Client: The site on this target is a chemical puzzle: arginines and glutamates crowd together, with only small apolar patches between them. A binder has to satisfy charges of both signs and still find something to pack on. The target is UPF0235 protein ENR50_01780, from bacteria, and the binder is a nanobody. Residues are counted straight along each chain.

Target sequence: MSHSWPREVYTLPALRETALGVLIKVRASPGASRERIAGVHGEALKVAVQAPPEKGKANEAIALAISRSLALRASQVKIHSGESSRDKWFHVEGLSLNEVKERLTGLLQTQP

Starting nanobody: EVQLVESGGGLVQAGGSLRLSCVASGIGSGSDLMAWYRQPPGNERDWVATISGDNTAYADSVKGRFTVSRDNAKNTLYLQMNSLEPEDTATYYCWDYDENIWGQGTLVTVSS

Folding the sequences together gives this model.
């Protein structure tokens, strides 16, 4: 019998290390019934938020959801690019790339 | 407002076992998603284990040795730590997703 192990089926989003932290690729899902990290879509962390899609409200809610997901203060997460797009980059200050990977793994592996 | 209090830390010889507790108190007491982290002396705070509903996830370094569980009637999160190694020496923190808060920590020292 060939050597085989159960494969993990979760995927991490695209992450890019910076001098002060990590960029996370995010796919926004505004107007949802509840705020949550909703898995990964393509290379992006899917984030559902209750905020309506207008004028930065969703971006603020997404930043807050990410900060909670990574056990950070709200001030440590800011939108980097894609303010008017569903495909966005958010900057996380104060964690290393490995720390971001580990904290996201804990959330993604416990989702139904 | 929720508060988290860890307990059960102490000095143990390598190969030994400890069970940590984290009691959540206050309005709404404890969220569905909670986690254990640890901070080794002089190092960053590392993710250990997460529980959400019936699902759990573990850092690779503790898989097979540590088990996270909870008793919702007591609003208590547990970490059963078996086959302890000196590298497990750290202050252990519990973390609540909804409130994004930490407990004060409990020190675990594993001696050779």
């Amino acid at each position: 019998m060939s050597h085989s192990w159960p494969r993990e089926v979760y995927t991490l989003p695209a992450l890019r290390e910076t001098a002060l932290g990590v960029l996370i690729k995010v796919r926004a899902s505004p107007g949802a019934s509840r705020e949550r990290i909703a898995g990964v879509h393509g290379e992006a962390l899917k984030v559902a938020v209750q905020a309506p899609p207008e004028k930065g409200k969703a971006n603020e809610a997404i930043a807050l959801a990410i900060s909670r997901s990574l056990a950070l203060r709200a001030s440590q997460v800011k939108i980097h690019s894609g303010e008017s797009s569903r495909d966005k980059w958010f900057h996380v200050e104060g964690l290393s790339l490995n720390e971001v990977k580990e904290r996201l793994t804990g959330l993604l592996q416990t989702q139904p | 407002e929720v508060q988290l209090v860890e307990s059960g830390g102490g000095l143990v010889q390598a190969g030994g076992s400890l069970r940590l507790s984290c009691v959540a108190s206050g309005i709404g007491s404890g969220s569905d998603l909670m986690a254990w982290y640890r901070q080794p002396p002089g190092n960053e705070r590392d993710w250990v284990a997460t529980i959400s509903g019936d699902n759990t996830a573990y850092a690779d370094s503790v898989k097979g040795r540590f088990t996270v569980s909870r008793d919702n009637a007591k609003n208590t999160l547990y970490l059963q730590m078996n086959s302890l190694e000196p590298e497990d020496t750290a202050t252990y923190y519990c973390w609540d997703y909804d409130e994004n808060i930490w407990g004060q920590g409990t020190l675990v020292t594993v001696s050779s």

Consultant: Every structure and outcome discussed here is a model's prediction, and experiments could disagree. The starting nanobody has no confidently predicted pose, so its contacts can't be read. It is the first parent, and a variant replaces it only if predicted to bind better.

Client: Round one joins a CDR2 mutation to two in CDR3: S52L/D98W/N100F. If it were made, would binding to the target suffer?

Consultant: Yes, binding is predicted to suffer, so the parent stays. Neither design has a confident pose, so no contact explains the drop. The mutations trade a small polar residue, an acid and an amide for large apolar groups, which may suit so charged a surface poorly.

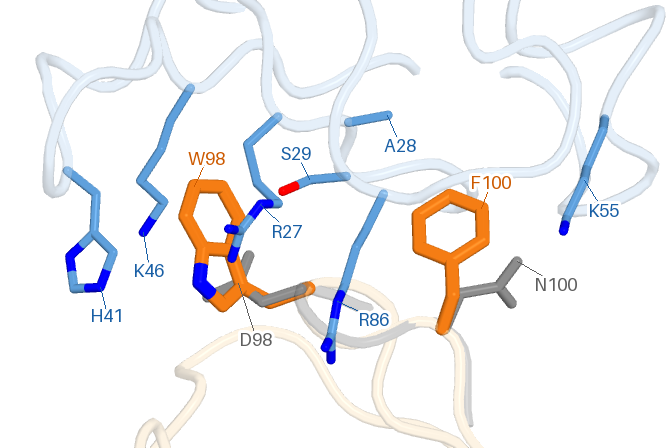
Close-up of D98W and N100F, with the old side chains gray, the new ones orange and target residues, including R27, H41, K46 and R86, in blue. Each close-up shows one of several predicted models, with close polar atoms joined by dashes; the text goes by what most predictions agree on, which may be fewer bonds.

Client: Round two is T50N/N55Q in CDR2 with Y97W in CDR3. Characterise its binding outcome.

Consultant: Impaired binding, by prediction, and the parent is kept. T50N and N55Q exchange one modest polar side chain for another, while Y97W enlarges an aromatic ring and removes its hydroxyl. With no reliable pose before or after, the contacts can't say which change does the harm.

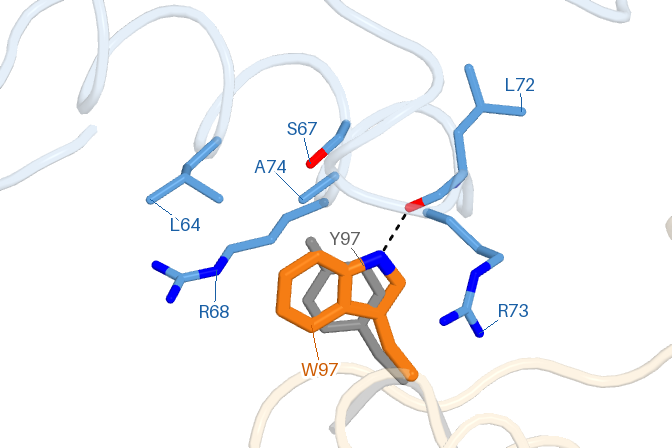
Close-up of Y97W, with target residues L64, S67, R68, L72, R73 and A74.

Client: Round three takes one residue from each loop: L33H in CDR1, S52Y in CDR2 and N100Q in CDR3. Would swapping the parent for this variant improve the hit?

Consultant: No, it is a predicted setback, and the parent remains. L33H makes an apolar position polar, S52Y puts a large aromatic where a small serine was, and N100Q merely lengthens an amide. The poses are again too uncertain to assign blame.

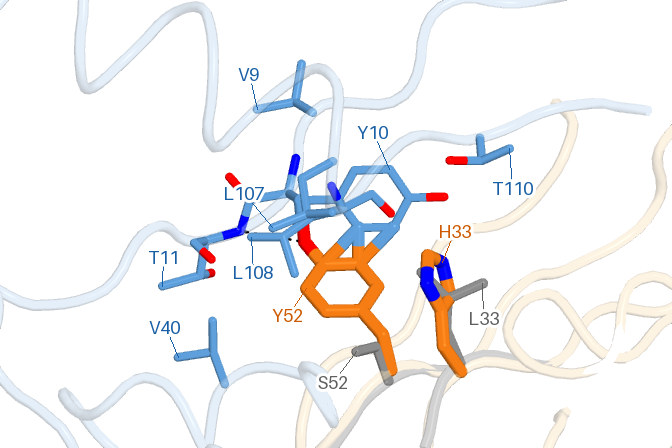
Close-up of L33H and S52Y, with target residues including Y10, V40, L107 and T110.

Client: Round four tests S52Y alone. Is the variant expected to keep, gain or lose binding?

Consultant: It is expected to lose binding, so the parent stands. Here the single mutation carries the whole effect: tyrosine at 52 is unfavourable in this background. It may therefore contribute to round three's result, though that doesn't clear L33H or N100Q. No confident contact shows why; the extra bulk is one possibility.

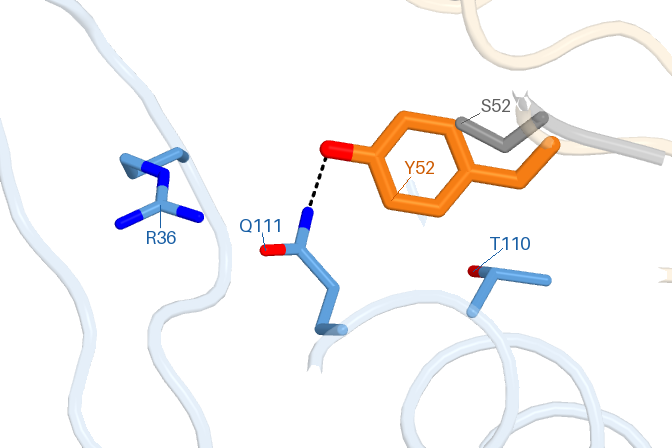
Close-up of S52Y, with target residues R36, T110 and Q111.

Client: Round five combines M34T in CDR1 with S52H/N55R in CDR2. State whether it is favourable or unfavourable for binding.

Consultant: Favourable: binding is predicted to improve, and the triple mutant becomes the parent. The binder's H52 now hydrogen-bonds to the target's R36 and to the backbone of T110, and packs against T110. Its R55 lies along T110, Q111 and P112, the target's C-terminal end, and hydrogen-bonds to the backbone of Q111. T34 makes no steady contact. Longer polar side chains probably help reach this tail, but the three mutations can't be ranked separately.

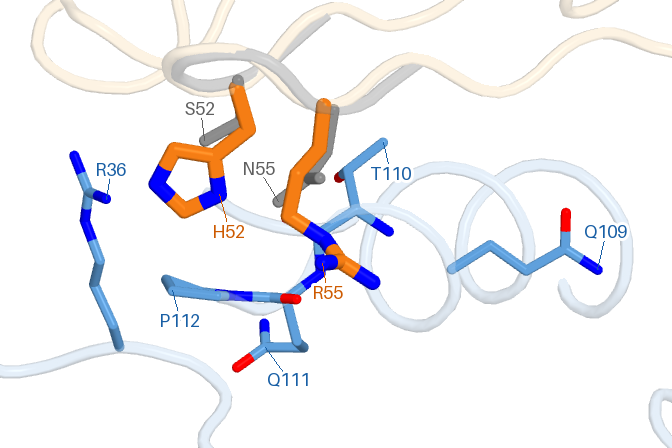
Close-up of S52H and N55R, with target residues R36, Q109, T110, Q111 and P112.

Client: Round six is a single CDR3 mutation, W95F. How does it alter the way the binder recognises the target?

Consultant: Recognition is predicted to improve by a large margin, and F95 is carried forward. Both the old tryptophan and the new phenylalanine pack against the target's A71, so the gain shows up around them. Binder Y37 now also packs on A71, R55 hydrogen-bonds to the backbone of T110, and A57 packs on G106. Y97 gives up its packing on the target's R36 and R68. A smaller aromatic probably sits more comfortably beside a small alanine.

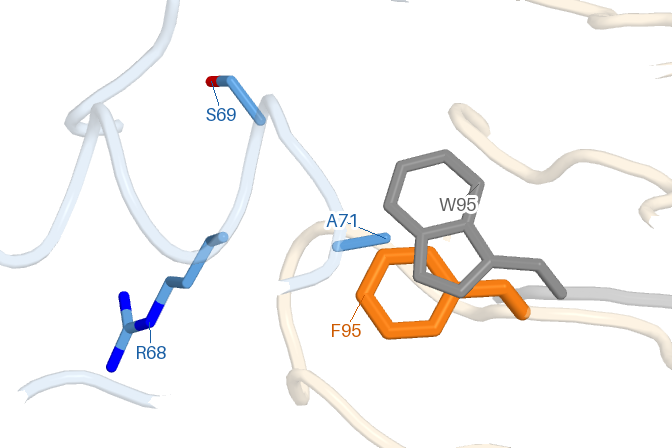
Close-up of W95F, with target residues R68, S69 and A71.

Client: Round seven changes two CDR1 residues and one in CDR3: S31L/L33Y/D98Q. If it were made, would binding suffer?

Consultant: No, binding is predicted to improve greatly, and this variant becomes the parent. The local contacts alone would not suggest it. D98 had salt bridges to the target's R34 and R36, yet Q98 makes no steady contact. L33 packed on R36 and L107, whereas Y33 only grazes L107 and T110. L31 touches nothing steadily. Contacts from D32 and H52 to R36 also disappear, as does A57's packing on G106. In return, framework residue E44 hydrogen-bonds to the target's S96, side chain and backbone, and packs on E99. The interface seems to trade one set of contacts for another, and no single mutation can take the credit.

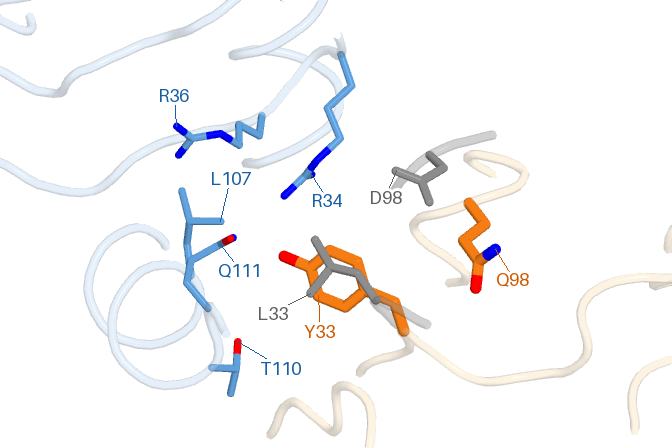
Close-up of L33Y and D98Q, with target residues R34, R36, L107, T110 and Q111.

Client: Round eight puts the tryptophan back in CDR3: F95W. Characterise the binding outcome.

Consultant: Severely impaired binding, by prediction; the parent keeps F95. Tryptophan still packs on A71, but Y37 no longer does. E44 loses its hydrogen bond to the backbone of S96, and R45 loses its backbone hydrogen bond to the target's R103. Binder D46 also comes close to the target's E102, setting acid against acid. W47 and Y97 gain packing on T105 and R68, without rescuing the prediction. The larger ring probably disturbs its surroundings.

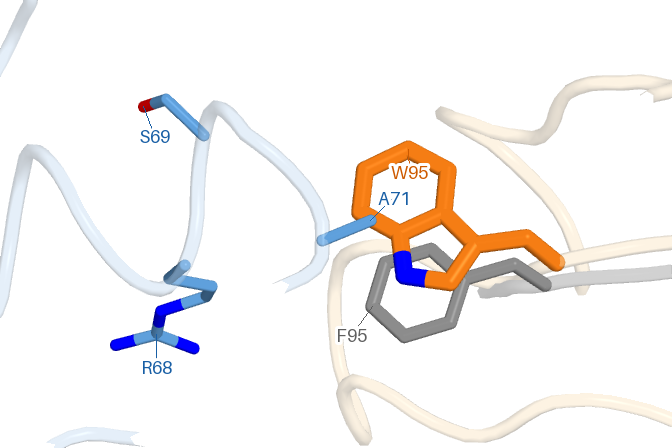
Close-up of F95W, with target residues R68, S69 and A71.

Client: Round nine is Y33S in CDR1 with H52Y/R55P in CDR2. Would swapping the parent for it improve the hit?

Consultant: No, it is a large predicted setback, and the parent stays. In the parent, H52 packs on T110 and hydrogen-bonds to its backbone, R55 packs along T110, Q111 and P112, and Y33 grazes L107 and T110. The variant has no confident pose, so none of this can be relied on. R55P exchanges a long, charged side chain for a short, apolar one, a plausible part of the loss, but the three effects are not separated.

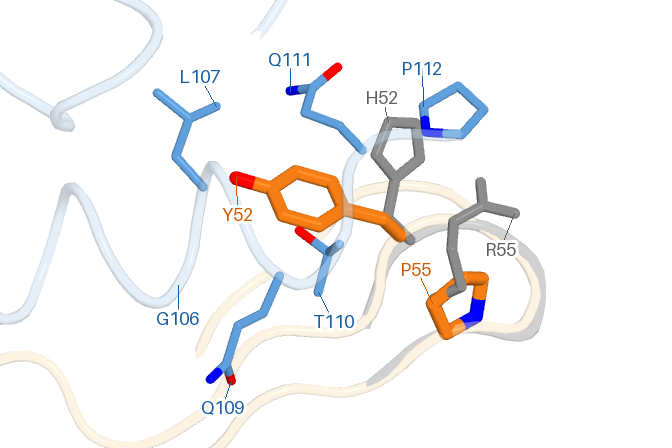
Close-up of H52Y and R55P, with target residues including L107, T110, Q111 and P112.

Client: Round ten is R55M in CDR2 with Y97Q/N100Y in CDR3. Is the variant expected to keep, gain or lose binding?

Consultant: It is expected to lose binding, and heavily; the parent is unchanged. Besides R55's packing on the tail, the parent has Y97 packed on the target's S69 and N100 lightly touching R68 and L72. After the mutations no pose is confident. Methionine keeps some length but not the charge, and glutamine lacks an aromatic ring; either loss may matter.

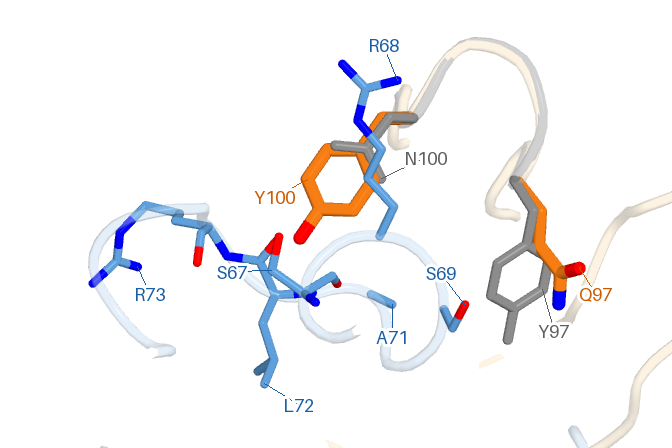
Close-up of Y97Q and N100Y, with target residues including R68, S69, A71 and L72.

Client: Round eleven is R55L/A57Q in CDR2 with F95S in CDR3. State whether it is favourable or unfavourable.

Consultant: Strongly unfavourable, by prediction, so the parent holds. Three packing contacts are at stake: R55 on the tail, A57 on the target's Q109, and F95 on A71. None survives in a confident pose. Serine is too small and polar to replace phenylalanine's packing, a likely contributor, though the other two mutations may be just as damaging.

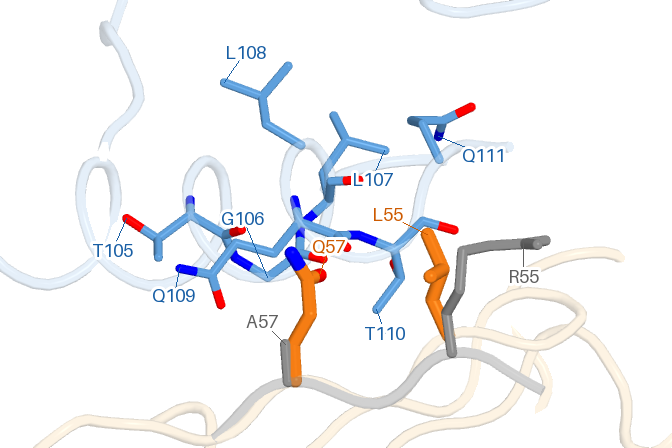
Close-up of R55L and A57Q, with target residues including G106, Q109, T110 and Q111.

Client: Round twelve is H52S in CDR2 with F95W/Q98D in CDR3. How does it alter recognition of the target?

Consultant: Recognition is predicted to worsen greatly, and the parent remains. H52S removes the side chain that contacts T110, and Q98D restores an acid where glutamine makes no steady contact. No confident pose remains. F95W is already predicted to be very harmful by itself in this parent, so it probably contributes; the other two shares are unknown.

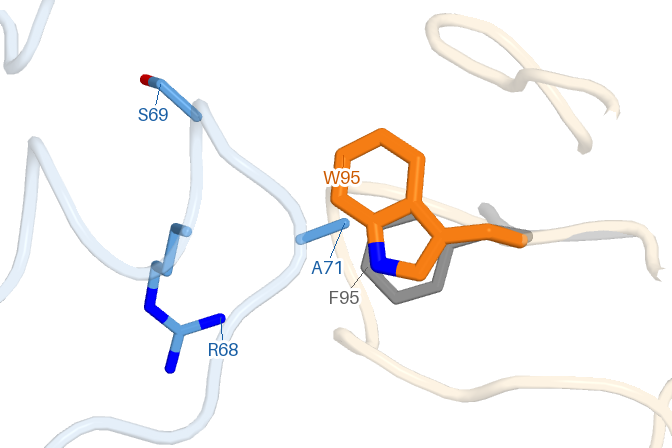
Close-up of F95W, with target residues R68, S69 and A71.

Client: Round thirteen is R55Q/A57V in CDR2 with F95I in CDR3. If it were made, would binding suffer?

Consultant: Yes, binding is predicted to suffer badly, and the parent is kept. Glutamine is polar but shorter than arginine and uncharged, valine is bulkier than alanine, and isoleucine is apolar but not aromatic. The parent's packing on the tail, Q109 and A71 gives way to an uncertain pose. Losing the aromatic ring at 95 may be part of the reason.

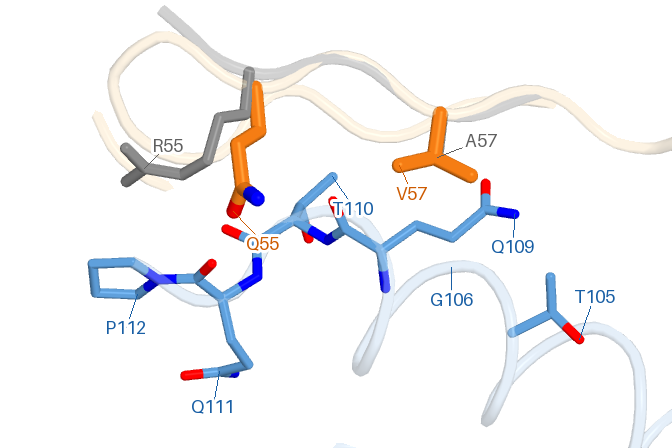
Close-up of R55Q and A57V, with target residues including G106, Q109, T110 and P112.

Client: Round fourteen is Y33V in CDR1 with F95L/N100Y in CDR3. Characterise the binding outcome.

Consultant: Severely impaired binding, by prediction, with the parent retained. Y33 and N100 make only light contacts in the parent, while F95 packs on A71. Leucine keeps the apolar character at 95 but loses the flat ring, which may weaken that packing. The variant's pose is not confident, so the contributions stay tangled.

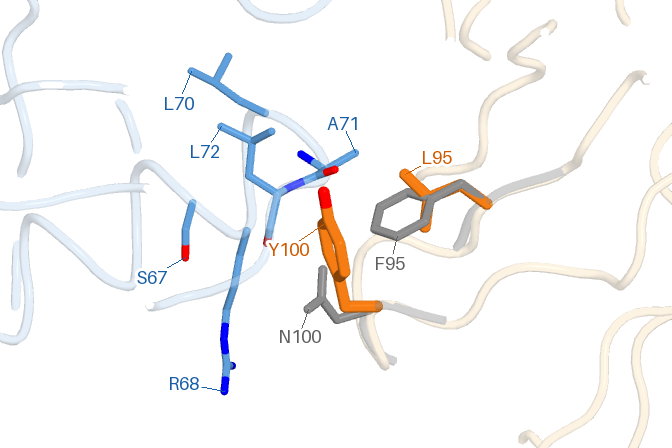
Close-up of F95L and N100Y, with target residues S67, R68, L70, A71 and L72.

Client: Round fifteen is Y33I in CDR1 with Y97F/N100D in CDR3. Would swapping the parent for it improve the hit?

Consultant: No, it is another large predicted setback, and the parent stays. Y33I removes a ring and a hydroxyl, Y97F only a hydroxyl, and N100D adds a negative charge. The parent's packing of Y97 on S69 and its lighter touches at 33 and 100 are no longer confidently placed. The contacts don't reveal which change matters most.

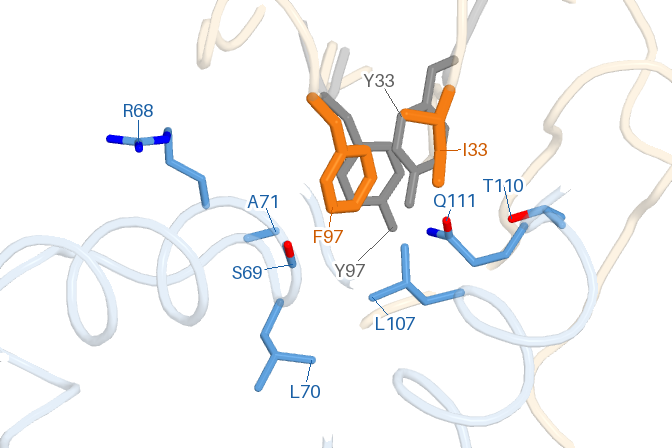
Close-up of Y33I and Y97F, with target residues including S69, A71, L107 and T110.

Client: Round sixteen isolates a CDR2 position: H52Q. Is the variant expected to keep, gain or lose binding?

Consultant: It is expected to lose a great deal of binding, so the parent keeps H52. Histidine packs on T110 and hydrogen-bonds to its backbone; glutamine only skims T110, Q111 and P112. E44's contacts with the target's S96 and E99 vanish as well. Polarity alone is apparently not enough at 52.

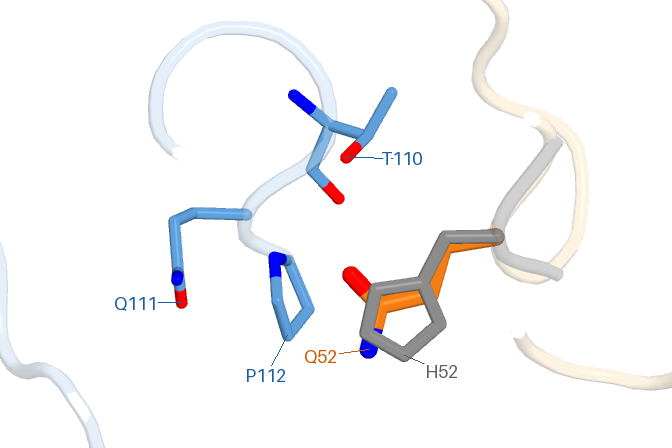
Close-up of H52Q, with target residues T110, Q111 and P112.

Client: Round seventeen is A57H, also in CDR2. State whether it is favourable or unfavourable.

Consultant: Strongly unfavourable, by prediction, and the parent is unchanged. Alanine packs on the target's Q109, and with histidine there no confident pose remains. The mutation acts alone, so the loss is its own. The likeliest reason is size: a small residue fits where a ring is crowded.

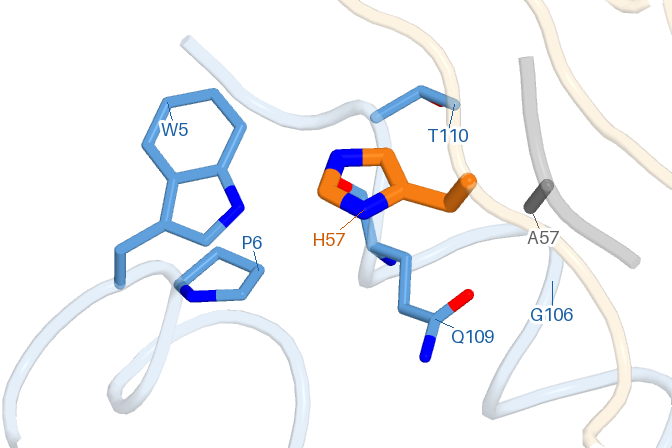
Close-up of A57H, with target residues W5, P6, G106, Q109 and T110.

Client: Round eighteen is Y33W in CDR1 with Y97F/N100G in CDR3. How does it alter recognition of the target?

Consultant: Recognition is predicted to worsen greatly, and the parent stands. Locally little seems wrong: W33 packs on L107, F97 still packs on S69, G100 still brushes R68, and Q98 gains a backbone hydrogen bond to R68. The losses lie in the framework, where E44 no longer hydrogen-bonds to S96, nor W47's backbone to the target's E99. Why these mutations cause that is unclear.

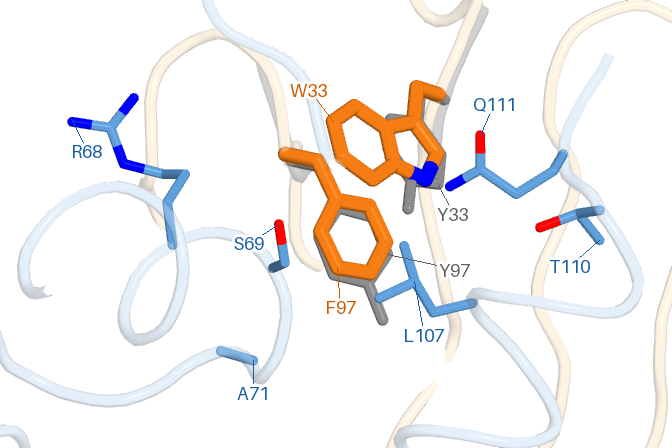
Close-up of Y33W and Y97F, with target residues including S69, A71, L107 and T110.

Client: Which design is best overall, and how does it differ from the start?

Consultant: The best is the variant from round seven, carrying S31L/L33Y/M34T/S52H/N55R/W95F/D98Q. It is predicted to bind far better than the starting nanobody, through a confidently modelled interface.

Best design: EVQLVESGGGLVQAGGSLRLSCVASGIGSGLDYTAWYRQPPGNERDWVATIHGDRTAYADSVKGRFTVSRDNAKNTLYLQMNSLEPEDTATYYCFDYQENIWGQGTLVTVSS

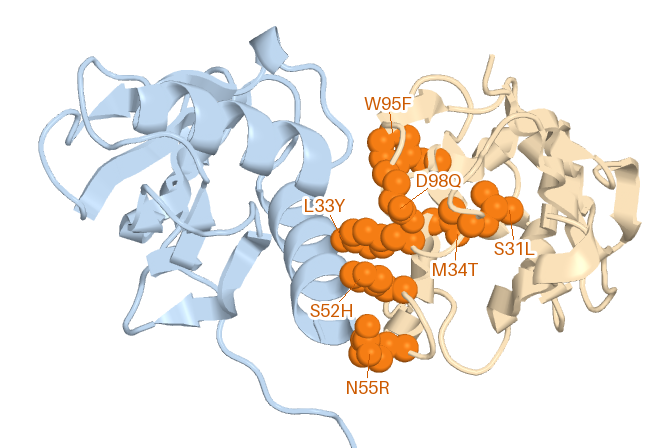
The whole complex, with the target pale blue, the binder pale orange and the side chains that differ from the start shown as orange spheres.

Client: What, then, does this target want from a binder?

Consultant: The predictions favor a compact aromatic at 95, packing on the target's A71. Phenylalanine beats tryptophan there in both directions, while serine, isoleucine and leucine fail only in company. At 52 they favor histidine, which meets T110; glutamine alone is much worse, and tyrosine alone hurt the original serine background. At 57 they favor something small beside Q109: histidine alone is very harmful, and glutamine and valine appear only in losing combinations.

The evidence is softer elsewhere. Arginine at 55 lies along the T110 to P112 tail, and proline, methionine, leucine and glutamine all accompany losses, but never alone. Tyrosine at 97, on S69, and at 33, with its light touch, are sensible to keep for the same qualified reason. Position 100 remains unresolved, as do the separate merits of L31, T34 and Q98.

The framework matters too: Y37 packs on A71 and R103, E44 bonds to S96, W47 packs on E102 and G106, and the backbones of R45 and W47 bond to R103 and E99. What to avoid is bulk at 57, tryptophan at 95, and more acid near the target's E99 and E102, where binder E44, D46 and D60 already place like charges close by. Whether changing those three acids would help is untested.